Antibody Fv designs against a bacterial phosphoesterase

The target was a bacterial phosphoesterase, or possibly one domain of it: MRVAVFSDTHDRFPLGLAERFSVGSADEIWHLGDVCEPSGLVEFEQLGVPLRVVQGNCDWDVRWPLSLTLERAGLRFYLTHIPPSPSEVRRDVHAVLHGHTHQPRDEMIGGLRWLNPGSASQPRGGSRAGFAWLEVEGGRLTRWERVLI

The starting Fv, with heavy (H:) and light (L:) chains each numbered sequentially, was: VH: DVQLQESGPSLVKPSQTLSLTCSVTGDTEESGQWSWIRKFPGNRLEYMGYVNQNGKSAYNPSLKSRISITRDTSKNQYYLDLNSVTTEDTATYYCANLADDYWGQGTLVTVSA VL: DIVLTQSPATLSVTPGNSVSLSCRASQSVKSGVHWYQQKSHESPRLLIKYARVRVSGIPSRFRGRGRGTRFRLSINSVETEDFGMYFCQQEHKKSLTFGGGTKLEIK

All structures and binding effects here are model predictions, not experimental findings.

The first design combined H:Glu29→Val, H:Ala99→Val and L:Glu91→His. H:Glu29 in CDR-H1 had formed a salt bridge with target Arg90, and H:Ala99 in CDR-H3 had rested against target Arg63. L:Glu91 in CDR-L3 had paired with that same arginine and hydrogen-bonded to the backbone of target Val62, while lying close to the like charge of target Asp61. Set against the starting Fv, the variant was predicted to bind far worse. It had no reliable placement on the target. Removing the acidic partners of those arginines may have hurt, but no substitution could be blamed individually.

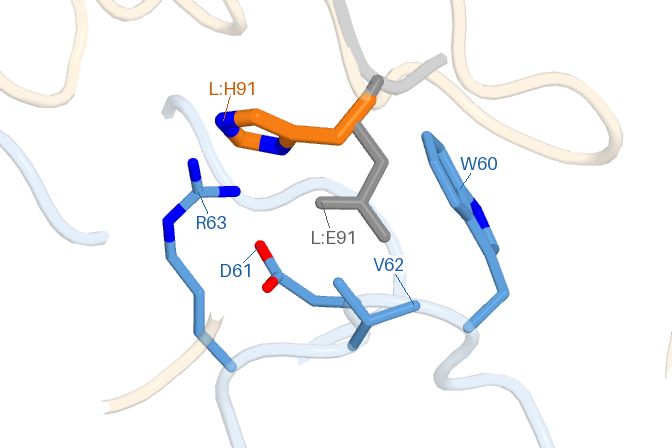
L:Glu91→His near target Trp60, Asp61, Val62 and Arg63, with the old side chain gray, the new one orange and target residues blue. Throughout, dashed lines are the polar contacts of just the one model drawn; some don't hold up in repeat predictions, and the text doesn't count them.

H:Gly32→Gln added a side chain in CDR-H1, where the glycine had only grazed target Pro65. Versus the running best, still the starting Fv, its predicted binding was far worse. No convincing complex emerged. The loop may have needed glycine's small size or backbone freedom.

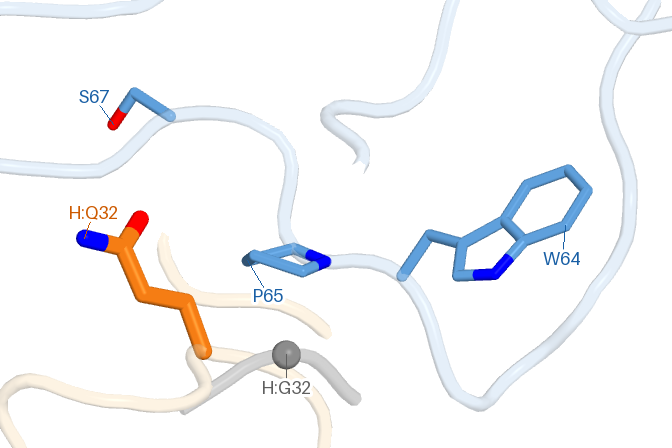
H:Gly32→Gln near target Trp64, Pro65 and Ser67.

Next came L:Tyr50→His, L:Lys93→Phe and L:Lys94→Trp together. The CDR-L2 tyrosine had lain against target Pro38 and Val42 and hydrogen-bonded to target Asp61. In CDR-L3, L:Lys94 had leaned on target Trp60, which L:Lys93 just brushed. This binder ended up binding far worse in the prediction. Its position was uncertain. Histidine might not have matched the tyrosine's reach, or the new aromatics might have crowded the loop.

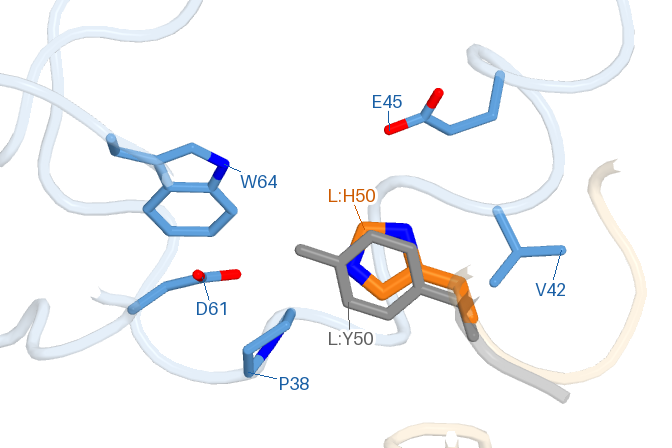
L:Tyr50→His near target Pro38, Val42, Glu45, Asp61 and Trp64.

H:Gly32→Lys returned to the glycine beside target Pro65. The variant was compared with the running best, and its modelled binding was judged worse. The lysine found no lasting partner. L:Lys93 settled against target Trp60, but the salt bridges from H:Glu29 to target Arg90 and L:Lys30 to target Glu37 disappeared. Together with the glutamine result, this suggested that a long side chain here disturbed the surrounding fit.

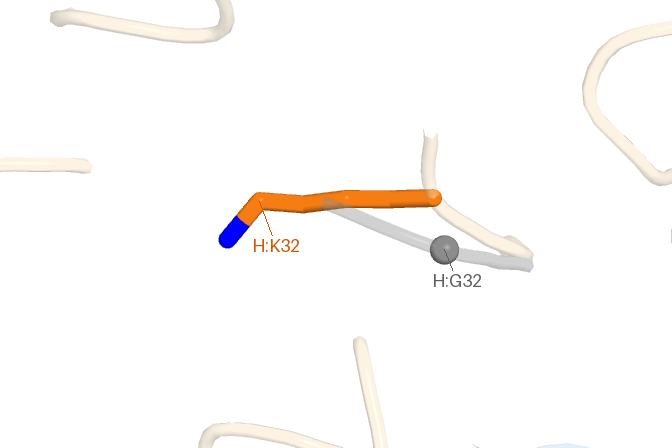
H:Gly32→Lys, with no target residue close enough to be drawn.

H:Asn52→Val altered a CDR-H2 residue that had rested on target Leu66. Relative to the running best, it was predicted to bind far worse. Valine still touched the leucine, but H:Glu30 left target Arg52 and replaced H:Glu29 at target Arg90, and H:Gln53 lost target Pro65. A hydrophobic neighbor looked reasonable for leucine, so the cost may have come from valine's branched shape or the loss of an amide that supported the loop.

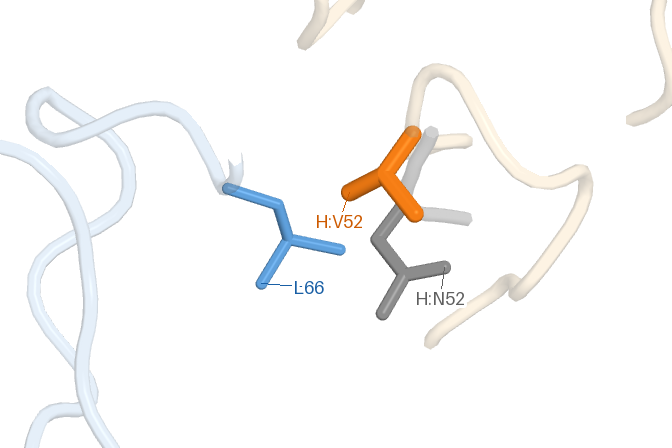
H:Asn52→Val beside target Leu66.

L:Leu96→Phe enlarged a CDR-L3 residue in marginal contact with target Val62. With this substitution, computed binding ended up far worse. The Fv could not be placed with confidence. This position usually lies near the junction of the heavy and light domains, where a rigid ring may not have fitted.

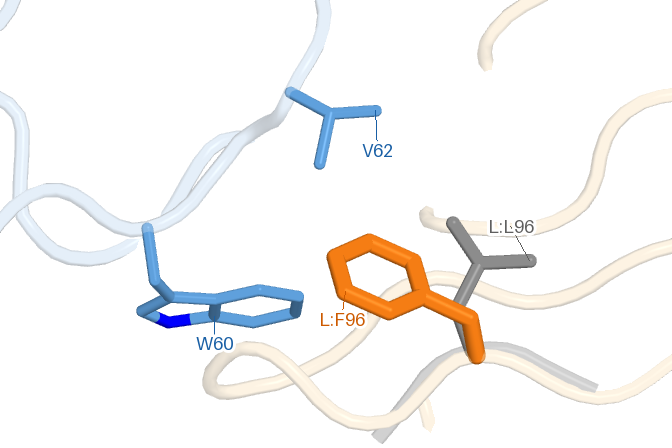
L:Leu96→Phe near target Trp60 and Val62.

L:Glu91→Ser shortened and neutralized the residue that had paired with target Arg63 while sitting near target Asp61. Assessed against the running best, its predicted binding was better, and the design was carried forward. The Fv shifted on the target. Serine hydrogen-bonded to target Asp61, made a backbone-to-backbone hydrogen bond with target Val62 and lay against target Arg63. H:Gln53 reached the backbone of target Thr69 and L:Lys30 met target Trp60, while H:Glu29 lost target Arg90 and H:Asn52 left target Leu66. Replacing repulsion from the aspartate with a hydrogen bond probably outweighed the lost salt bridges.

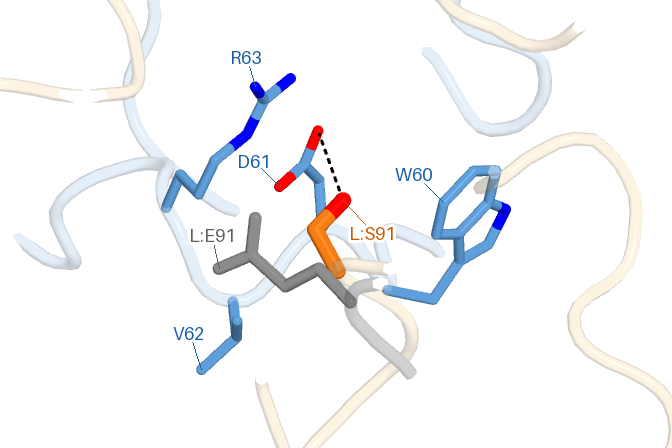
L:Glu91→Ser with target Trp60, Asp61, Val62 and Arg63.

L:His92→Tyr changed the neighboring residue, whose ring had rested on target Trp60. Versus the running best, it was expected to bind better, so it joined L:Ser91. Tyrosine kept the tryptophan contact, and H:Glu30 gained a salt bridge to target Arg72. The larger aromatic ring plausibly covered the indole more effectively.

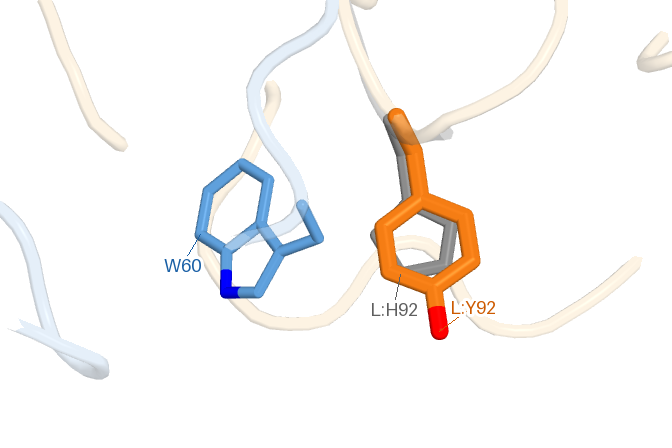
L:His92→Tyr beside target Trp60.

L:His34→Gln replaced a CDR-L1 histidine that had both touched and hydrogen-bonded to target Arg63. The binder ended up with about the same predicted binding, and histidine was retained. Glutamine reproduced both interactions, while H:Leu98 and H:Ala99 took over from H:Gln33 against the arginine. Either neutral polar side chain apparently served here.

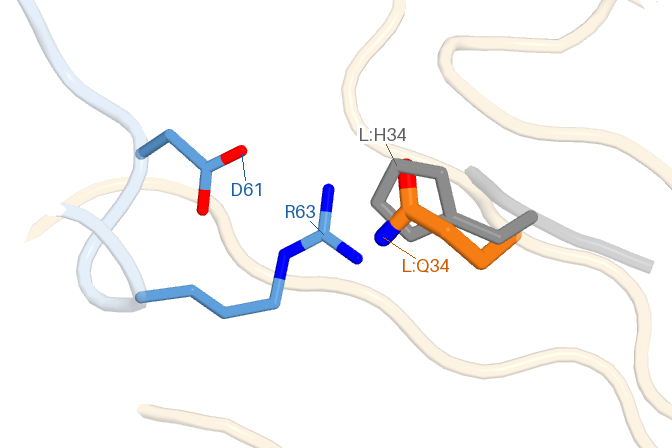
L:His34→Gln with target Asp61 and Arg63.

The next design combined H:Gln33→Asn, H:Gln53→Asp and H:Asp100→Glu, one in each heavy-chain CDR. H:Gln33 had hydrogen-bonded to the backbone of target Val62 and touched target Arg63. H:Gln53 had lain against target Thr69 and bonded to its backbone, and H:Asp100 had had no consistent partner. Compared with the running best, the variant's modelled binding was judged better, and all three substitutions were kept.

H:Asn33 now rested on target Pro65, H:Asp53 preserved the backbone hydrogen bond, and H:Glu100 formed a salt bridge with target Arg52. H:Ser31 also bonded to the backbone of target Thr69, and H:Leu98 and H:Ala99 closed against target Arg63. In exchange, H:Glu30 lost target Leu70 and Arg72, and L:His34 lost its hydrogen bond to target Arg63. Glutamate's extra reach was an attractive explanation, but none of the three was tested alone.

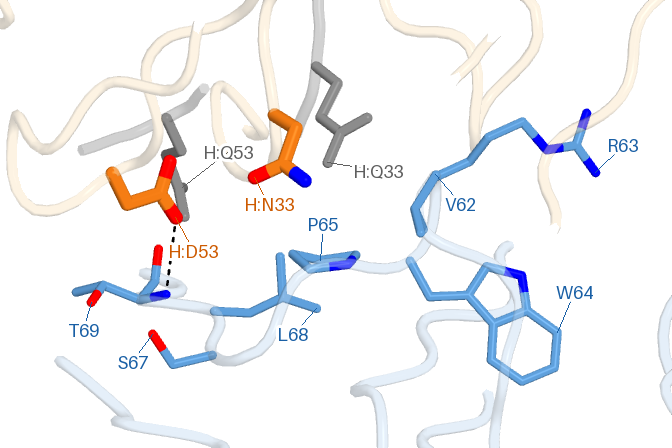
H:Gln33→Asn and H:Gln53→Asp beside the target stretch from Val62 to Thr69.

H:Ala58→Phe placed a ring at a CDR-H2 position with no steady hold on the target. Against the running best, it was predicted to bind about equally well and was not adopted. Phenylalanine found no partner either, presumably because it lay too far from the interface.

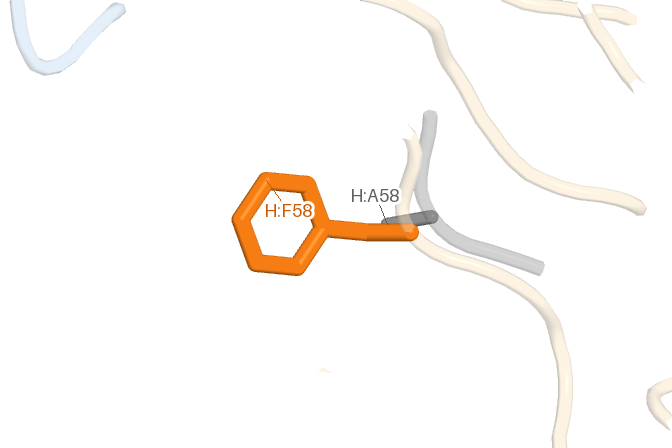
H:Ala58→Phe, with no target residue close enough to be drawn.

L:Ser31→Asp changed a CDR-L1 serine that had hydrogen-bonded to target Glu37. Computed binding ended up much as before, and serine stayed. The aspartate gave up the hydrogen bond and put a negative charge near the glutamate. The contacts did not explain why this cost so little, though solvent may have screened the charges.

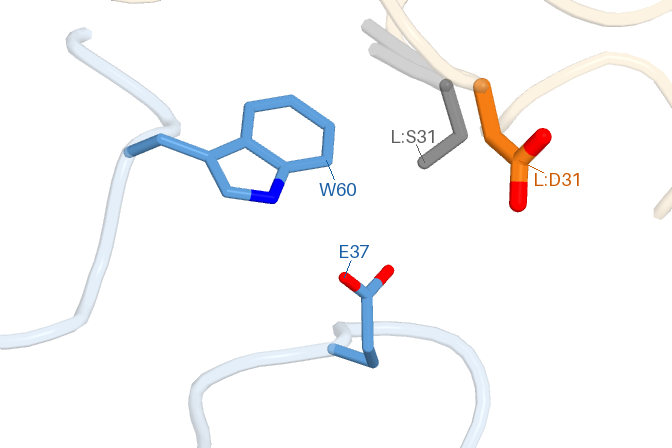
L:Ser31→Asp near target Glu37 and Trp60.

L:Leu96→Arg revisited the leucine, which by now sat against both target Val62 and Arg63. Weighed against the running best, its predicted binding was far worse. No dependable binding geometry was found. A positive charge beside target Arg63 was probably unwelcome, but the phenylalanine result pointed to size as a shared problem.

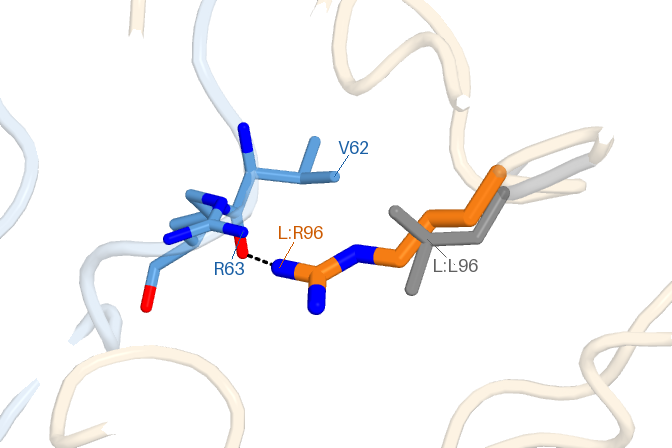
L:Leu96→Arg near target Val62 and Arg63.

H:Leu98→Ala, L:Gly32→Pro and L:Tyr92→Phe came together. The CDR-H3 leucine had pressed against target Arg63, the CDR-L1 glycine had skimmed target Trp60, and the tyrosine had rested on that tryptophan. Versus the running best, the combination was expected to bind far worse. Alanine and phenylalanine kept their respective partners, while proline made no stable contact. Despite some new light- and heavy-chain contacts, H:Asp53 lost target Thr69 and H:Glu100 lost target Arg52. A smaller side chain at the arginine, a stiffened loop or the missing hydroxyl could each have contributed.

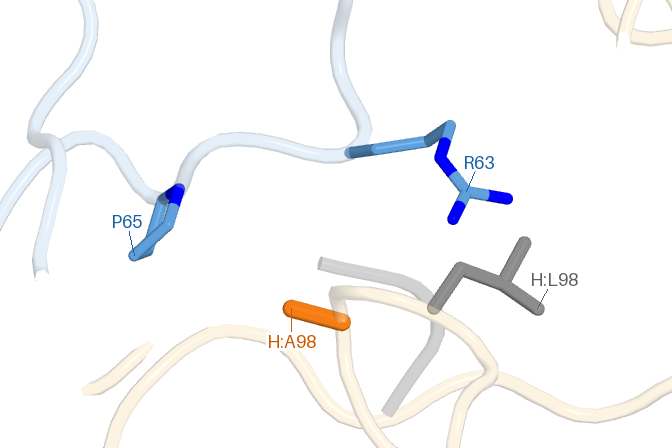
H:Leu98→Ala with target Arg63 and Pro65.

Another design joined H:Thr28→Asn, L:Lys30→Ile and L:Ser91→Glu. The CDR-H1 threonine had made no persistent contact, the lysine had lain on target Trp60, and the serine had engaged target Asp61, Val62 and Arg63. The binder ended up far worse in predicted binding. The modelling settled on no trustworthy complex. Restoring an acid beside target Asp61 was a likely contributor, given the earlier serine result, though the other substitutions could not be cleared.

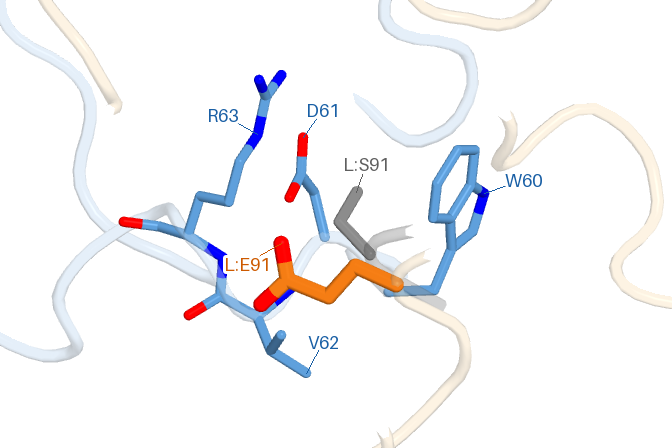
L:Ser91→Glu near target Trp60, Asp61, Val62 and Arg63.

H:Glu29→Arg reversed the charge of a residue that now lay against target Arg72 and formed a salt bridge with it. Compared with the running best, its modelled binding was judged equivalent, and glutamate remained. The arginine lost that pairing and only brushed target Glu71, suggesting that this salt bridge contributed little.

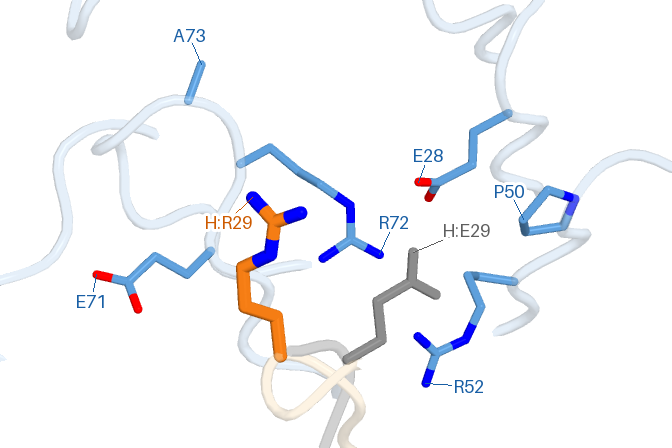
H:Glu29→Arg near target Arg52, Glu71 and Arg72.

L:Tyr92→Asn put a small amide in place of the ring resting on target Trp60. Versus the running best, it was predicted to bind far worse and was dropped. Asparagine hardly reached the tryptophan, and the Fv shifted. L:Lys30 also left target Trp60, H:Asp53 lost target Thr69, and H:Glu100 lost target Arg52. The ring had probably helped set the orientation of the whole Fv.

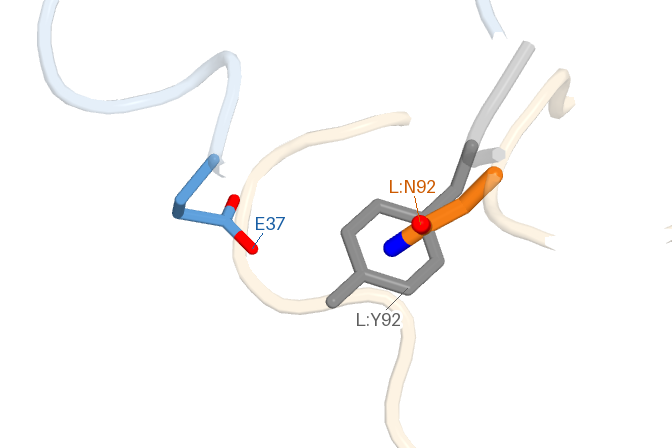
L:Tyr92→Asn with target Glu37.

The best design overall carried L:Glu91→Ser, L:His92→Tyr, H:Gln33→Asn, H:Gln53→Asp and H:Asp100→Glu. It was predicted to bind far better than the starting Fv, with a confidently modelled interface.

Its sequence was: VH: DVQLQESGPSLVKPSQTLSLTCSVTGDTEESGNWSWIRKFPGNRLEYMGYVNDNGKSAYNPSLKSRISITRDTSKNQYYLDLNSVTTEDTATYYCANLAEDYWGQGTLVTVSA VL: DIVLTQSPATLSVTPGNSVSLSCRASQSVKSGVHWYQQKSHESPRLLIKYARVRVSGIPSRFRGRGRGTRFRLSINSVETEDFGMYFCQQSYKKSLTFGGGTKLEIK

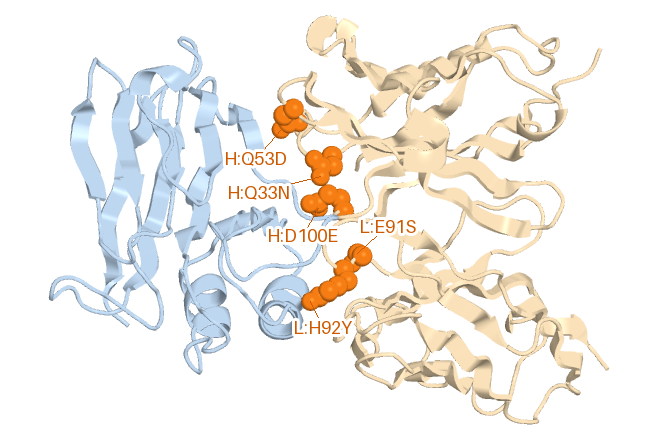
The whole final complex, with the target pale blue, the binder pale orange and the side chains that differ from the start as orange spheres.

Taken together, the predictions favored a binder centered on the target loop from Trp60 to Arg63. They preferred a small, neutral hydrogen-bonding residue at L:91 beside target Asp61, and an aromatic at L:92 against target Trp60, with tyrosine ahead of histidine and asparagine. Target Arg63 was enclosed by L:Leu96, H:Leu98, H:Ala99 and either histidine or glutamine at L:34, while L:Tyr50 spanned target Pro38 and the loop. On the heavy chain, H:Asn33, H:Asp53 and H:Glu100 were favored as a set, meeting target Pro65, the backbone of target Thr69 and target Arg52, respectively.

The predictions argued against an acid at L:91, a small polar residue at L:92, anything larger than leucine at L:96, long side chains at H:32 and, in the starting arrangement, valine at H:52. The substitutions tried at H:29 alone, H:58 and L:31 made little predicted difference, so the fit around the central loop appeared to matter more than those outlying charges or added bulk.